The target was a DUF4168 domain-containing protein from Flammeovirga.

Target sequence: MKKYFIILFAVLTTLTAFGQQKKNGKQKKSAFFATEFAQEFSLSKEVETKVYEIKLSQMDEAQVVFKAKKSNEITPEEAKAQLKVINKKYSKMILIESKVNQKEYYAFVKELQPKMKEVK

Starting nanobody, numbered sequentially like the target: QVQLVESGGGLVQAGDSLTLSCAASGRTSSIDAMGWFRQHPGKEREFVASIIKSIDYTYYADSVKGRFTISRDDVKNMVYLQMNSLKPEDTAVYYCAAGRSSRFFLRREYYDYWGQGTQVTVSS

Predicted structure:
């Protein structure tokens, strides 16, 4: 299996999502996170897939909060508090699934944050 | 069904401490969020403090942060609110609340079960 096949497979996977219905920003961010996380900690494809699903669920739940804030259904202070609970809940799920050291996990998340903002 | 019964309210002087208790009974295993709200005369119930069982997380309104502490005893199905350095503006009816979800846990509308309230009066 040559480098071109791996690149083509990754491109084909992306084109499949792009060619059917565009992946939304949540799916793109969740895939980026799961891939970078699995590479950093040498995790299996099985764990990477589970981390993707957990991250996607986190993004879905966060979107409910962002929409409620944007429509003034909740205050910025309420949104911040809710996002903190959401982030803590899903971080716990990722730590359990991956068995990564907690200190190293949060260091990774902090370092990845600027790159996550660039994913659209 | 979950029933909540508050106790520990009363009349105290400014600077005093008071502990409120909330006894939960019934199907408490489904509860994730427990909290305290208070209602000043003529006002809506406002958030005071909450504890999220699944992640062992506590959150406080700014007006009580540093003075109040929420805690729980899962064996006794109790939630407590330790209130220190009480001020006249803390005078209110205090309500215990429980929710099956922590979604929007600052909002009273997302709590499924409520006690009848206990009066706290802080004189100057």
């Amino acid at each position: 299996m040559k480098k071109y096949f791996i690149i083509l497979f990754a491109v084909l996977t992306t084109l499949t999502a792009f060619g059917q219905q565009k992946k939304n920003g949540k799916q793109k961010k969740s895939a980026f996170f799961a891939t970078e996380f699995a590479q950093e900690f040498s995790l299996s494809k099985e764990v990477e897939t589970k981390v993707y699903e957990i991250k996607l669920s986190q993004m879905d739940e966060a979107q409910v909060v962002f929409k409620a804030k944007k429509s003034n259904e909740i205050t910025p202070e309420e949104a911040k508090a809710q996002l903190k609970v959401i982030n803590k809940k899903y971080s716990k799920m990722i730590l359990i699934e991956s068995k990564v050291n907690q200190k190293e996990y949060y260091a990774f998340v902090k370092e990845l944050q600027p790159k996550m903002k660039e994913v659209k | 069904q979950v029933q909540l019964v508050e106790s520990g309210g009363g009349l105290v002087q400014a600077g005093d401490s008071l502990t409120l208790s909330c006894a939960a009974s019934g199907r408490t295993s489904s509860i994730d969020a427990m909290g305290w709200f208070r209602q000043h005369p003529g006002k809506e119930r406002e958030f005071v403090a909450s504890i999220i069982k699944s992640i062992d997380y506590t959150y406080y309104a700014d007006s009580v942060k540093g003075r109040f502490t929420i805690s729980r005893d899962d064996v006794k199905n109790m939630v407590y609110l330790q209130m220190n350095s009480l001020k006249p503006e803390d005078t209110a009816v205090y309500y215990c609340a429980a929710g099956r979800s922590s979604r929007f846990f600052l909002r009273r509308e997302y709590y499924d079960y409520w006690g009848q309230g206990t009066q706290v009066t802080v004189s100057s």

Nothing was tested at the bench; all structures and effects on binding are model predictions.

Predicted binding after L106P, in the binder's CDR3, was much weaker than for the starting design. L106 had rested against target E78 and A81, and the mutant could not be placed reliably. Proline has less reach than leucine and restricts the backbone, either of which might have disturbed the loop.

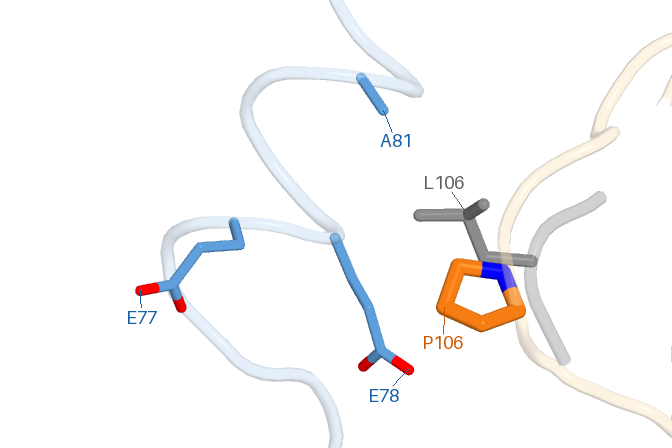
L106P overlaid on the earlier pose near target E77, E78 and A81, with the old side chain gray, the new one orange and target residues blue. Only one of the repeated predictions is pictured each time, with dashes for its possible hydrogen bonds; some don't hold up in repeat predictions, and the text doesn't count them.

Modelled binding with L106A also worsened sharply, again without a dependable pose. Alanine lacks proline's backbone constraint, so losing leucine's nonpolar bulk against target E78 and A81 was a plausible cause of both results.

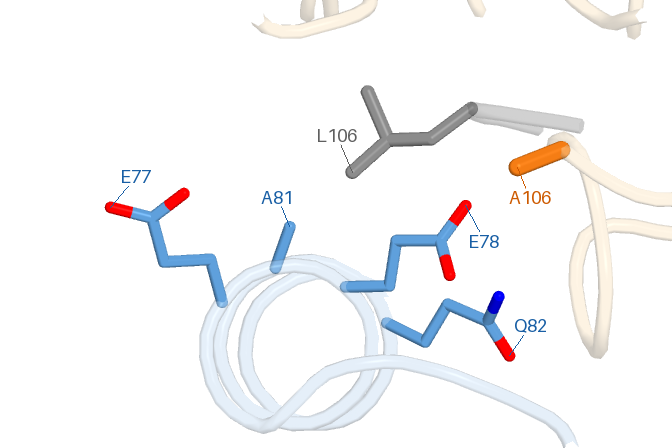
L106A beside target E77, E78, A81 and Q82.

The verdict on I55V, in CDR2, was a predicted gain in binding, and it became the working design. Isoleucine had touched target V85, K88 and K89. Valine, one carbon smaller, kept only the two lysines, and binder L106 lost its contact with target A81. The shorter branch may have fitted more comfortably, but lost contacts alone did not explain the gain.

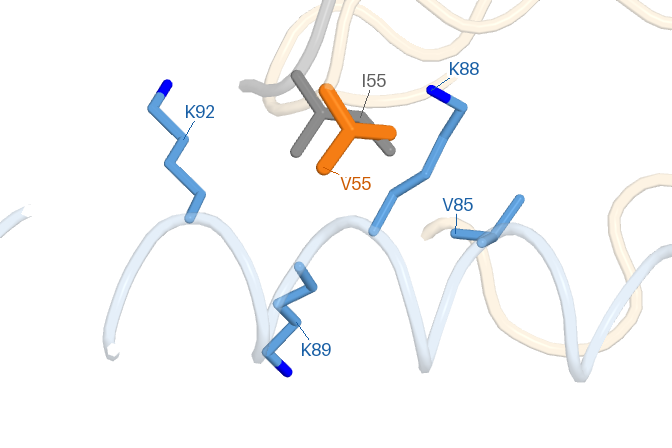
I55V among target V85, K88, K89 and K92.

Computationally, the binder carrying S54Y in CDR2 bound more favorably than the working design, and the mutation was kept. Serine had offered only a backbone hydrogen bond to target K92. Tyrosine preserved it and also lay against target K89 and K92. Lysine has a long hydrocarbon stem beneath its charged tip, and covering those stems with a ring probably helped.

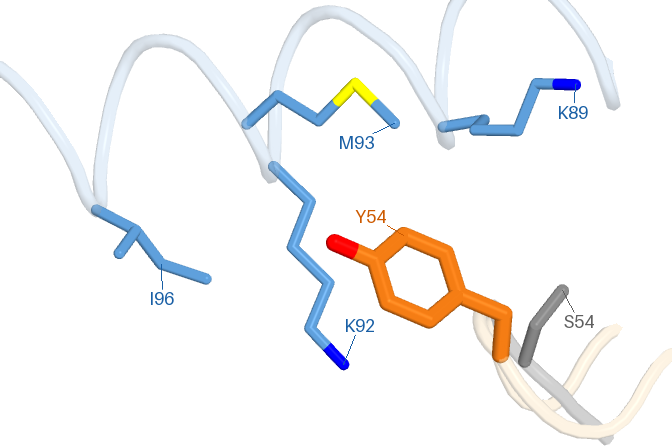
S54Y near target K89, K92, M93 and I96.

In the L106P variant of this updated design, predicted binding was far weaker, and no trustworthy pose emerged. Binder L106 by then contacted only target E78, yet the CDR2 mutations had not made proline tolerable. A short contact list evidently did not make a residue expendable.

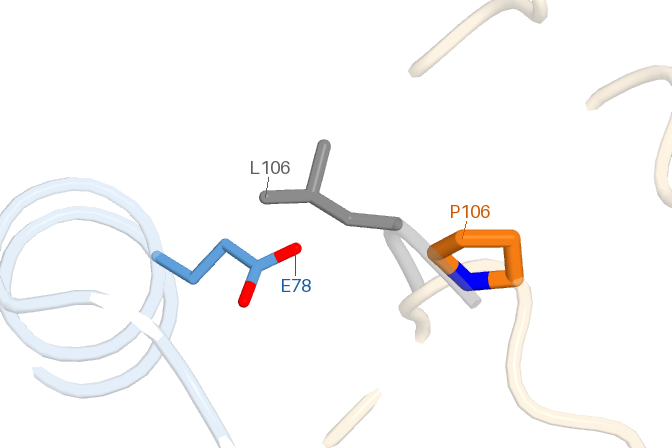
L106P next to target E78.

Predicted binding after F105H, in CDR3, was much weaker. The phenylalanine had covered target A81, Q82 and V85, while the histidine variant had no reliable placement. A smaller, more polar ring was probably a poor match for the nonpolar alanine and valine on this helix face.

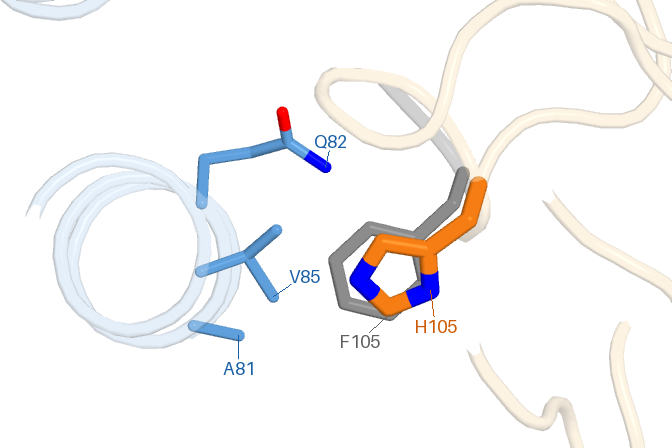
F105H overlaid on the earlier pose at target A81, Q82 and V85.

Modelled binding with Y54W worsened. Tryptophan retained the backbone hydrogen bond to target K92 and the contact with K89, but no longer nestled against K92 as tyrosine had. Spanning both lysines seemed to matter more than ring size.

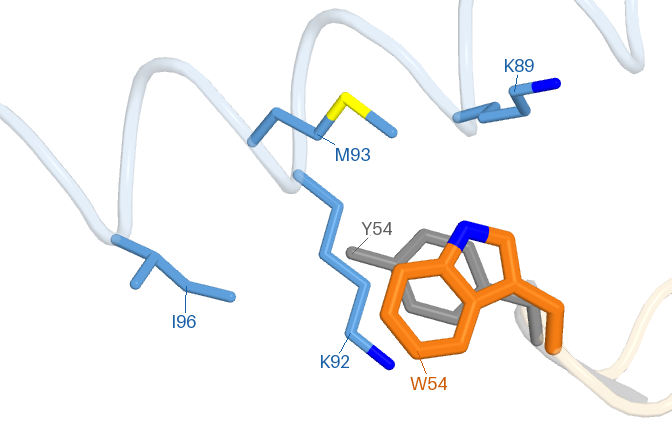
Y54W near target K89, K92, M93 and I96.

For V55W, the prediction was strongly destabilizing for binding. Valine had sat against target K88 and K89, and with tryptophan the complex could not be modelled with confidence. Together with valine's advantage over isoleucine, this suggested there was little room here.

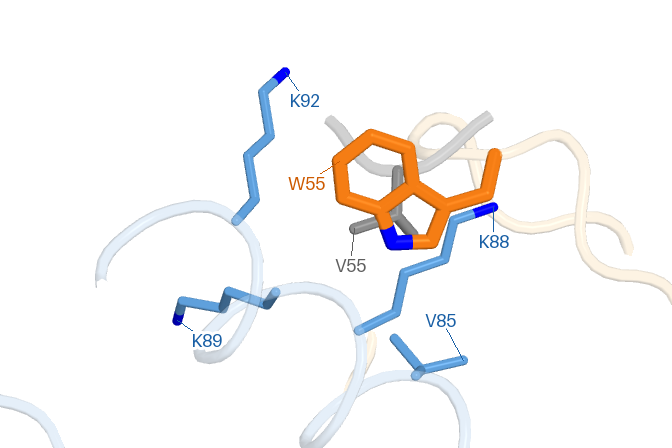
V55W among target V85, K88, K89 and K92.

Computationally, the binder carrying Y54R bound far less favorably than the working design. The backbone hydrogen bond to target K92 survived, but tyrosine's packing against K89 and K92 vanished. Arginine also brought a positive charge toward two lysines, which could explain why it cost more than tryptophan did.

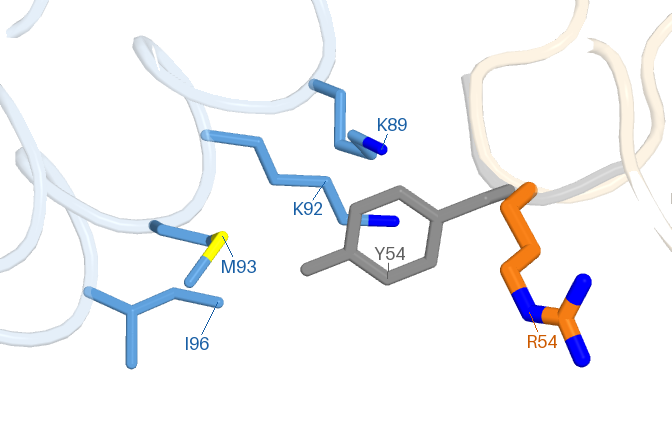
Y54R near target K89, K92, M93 and I96.

In the R107F variant, changed in CDR3, predicted binding was weaker. Arginine had formed a salt bridge with target E78 and a hydrogen bond to the backbone of target E73. Phenylalanine could make neither and settled against target A68 and I74, both of which binder F104 stopped touching. Binder Y57 also lost target K88. Binder R103 gained packing and a salt bridge with target E61, plus a backbone hydrogen bond to Q82, but these apparently did not compensate.

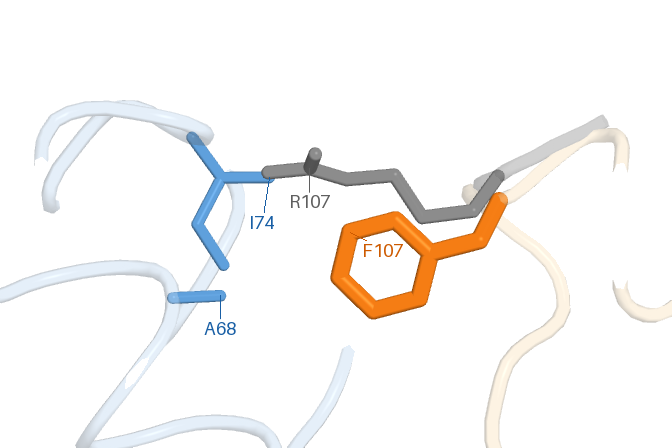
R107F by target A68 and I74, with the old binder overlaid on the new pose.

Predicted binding after S102V/L106R, both in CDR3, was much weaker, with no credible pose. Binder S102 had only grazed target Q82 and V85, and L106 had leaned on target E78. Arginine might have paired with that glutamate, but no benefit appeared. The earlier losses at binder position 106 made L106R a suspect, though the two effects could not be separated.

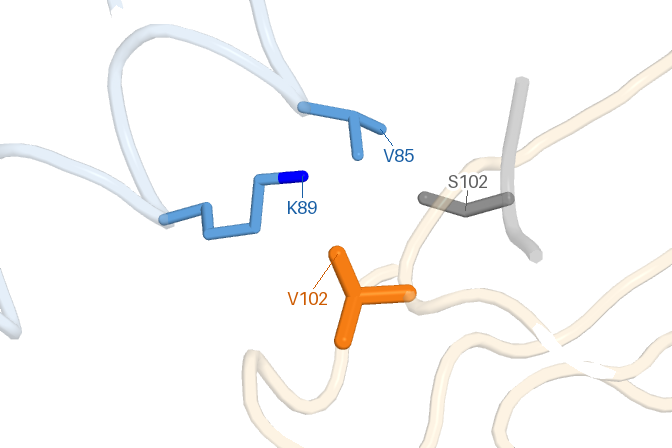
S102V overlaid on the earlier pose near target V85 and K89.

Modelled binding with Y57W/F105Y worsened greatly, and the pose was uncertain. Binder Y57 in CDR2 had lain along target K84, V85 and K88, and F105 along A81, Q82 and V85. Both mutations enlarged rings that met at target V85, and F105Y added polarity as histidine had. Either or both could have been responsible.

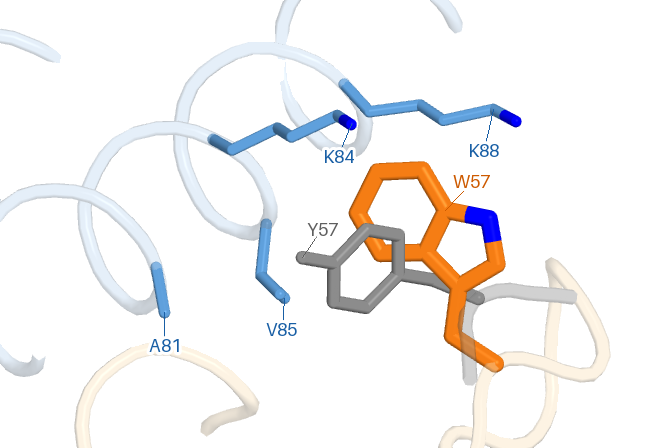
Y57W beside target A81, K84, V85 and K88.

R103I, in CDR3, was predicted to stabilize binding and joined the working design. Arginine had merely brushed target E61 and Q82, whereas isoleucine sat firmly against both. Glutamate and glutamine have methylene groups beneath their polar ends, and a compact hydrophobe probably used these better than the flexible arginine, despite its complementary charge to E61.

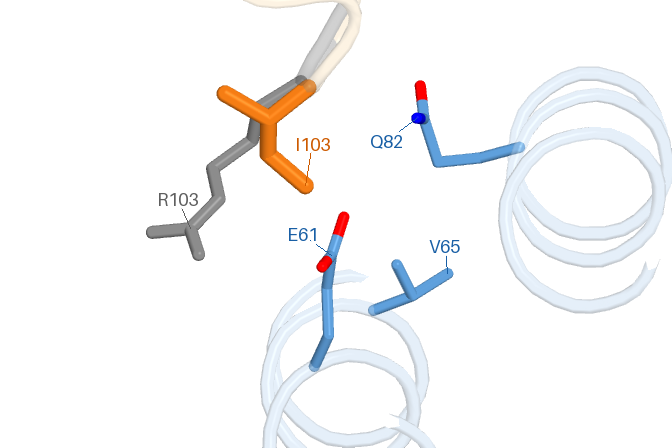
R103I near target E61, V65 and Q82.

Computationally, the binder carrying I31D/I52F bound less favorably than the working design. In CDR1, I31 had made no lasting target contact, and aspartate came only into glancing contact with target K89. In CDR2, phenylalanine touched target V85 just as isoleucine had. Binder I103 picked up target V64, but binder F104 lost its backbone hydrogen bond to target Q82. That loss may have contributed, although neither mutation could be singled out.

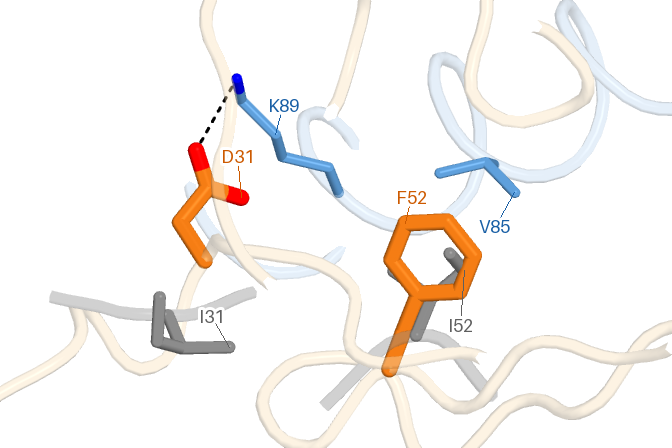
I31D/I52F near target V85 and K89.

In the V55G variant, predicted binding was far weaker and the binder had no dependable placement. Glycine removed the side chain that had met target K88 and K89, and probably loosened CDR2 too. Set beside isoleucine and tryptophan, it suggested that this position needed some bulk, with valine the best size tried.

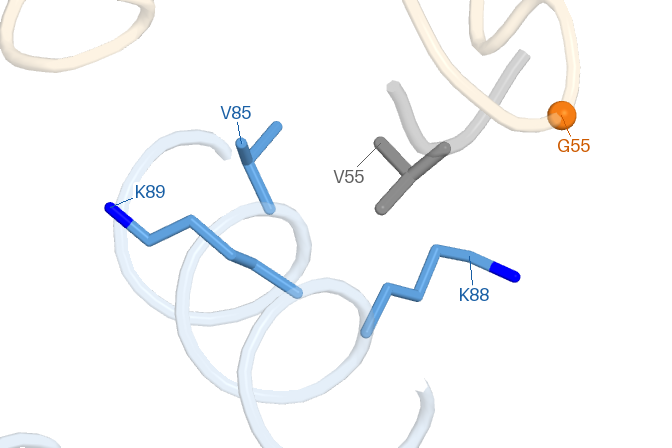
V55G overlaid on the earlier pose at target V85, K88 and K89.

Predicted binding after G99Q/I103L, both in CDR3, was stronger, and both mutations were carried forward. Neither glycine nor glutamine at binder position 99 held a target contact. At 103, leucine kept isoleucine's contact with target E61 but lost Q82. The contacts did not account for the improvement. Replacing glycine might have steadied the loop, but neither mutation was tested alone.

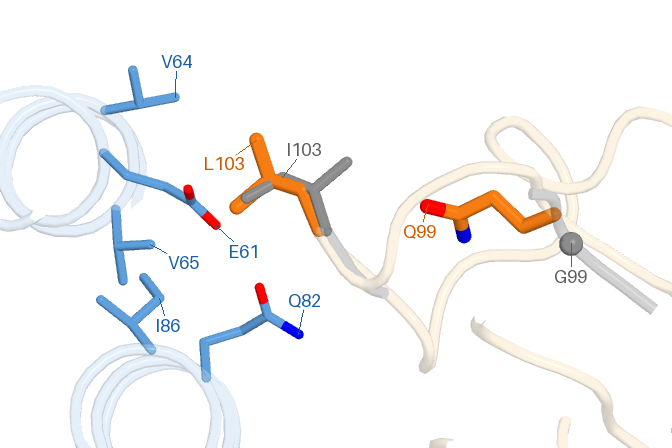
G99Q/I103L near target E61, V64, V65, Q82 and I86.

That design was the best overall. It differed from the start by S54Y/I55V/G99Q/R103L, had a confidently modelled interface and was predicted to bind much better.

Final sequence: QVQLVESGGGLVQAGDSLTLSCAASGRTSSIDAMGWFRQHPGKEREFVASIIKYVDYTYYADSVKGRFTISRDDVKNMVYLQMNSLKPEDTAVYYCAAQRSSLFFLRREYYDYWGQGTQVTVSS

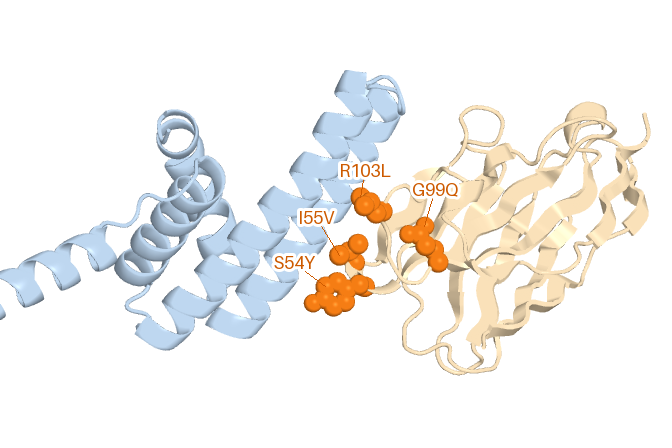
The final complex, with the target pale blue, the binder pale orange and side chains that differ from the start as orange spheres.

The predictions favored a binder that covered this helical surface with well-sized, mostly nonpolar side chains. In CDR2, that meant tyrosine at 54, which in the final model met target K89, K92 and M93, and valine at 55 against target K88 and K89. Binder I52 and Y57 flanked target V85, while Y59 touched target A81 and hydrogen-bonded to E77.

In CDR3, they favored a branched hydrophobe at 103 against target E61, phenylalanine at 105 over target A81, Q82 and V85, and leucine at 106 against target E78. Binder F104, never mutated, covered target V64, A68 and I74, and its backbone and that of S102 hydrogen-bonded to target Q82. Arginine was preferred at 107, where it made both a salt bridge to target E78 and a hydrogen bond to the E73 backbone.

The predictions argued against arginine or tryptophan at binder position 54, glycine or tryptophan at 55, histidine at 105, proline or alanine at 106, and trading the polar contacts of R107 for a phenyl ring. They also cautioned against choosing by charge alone, since several charged target residues seemed well served by nonpolar contact.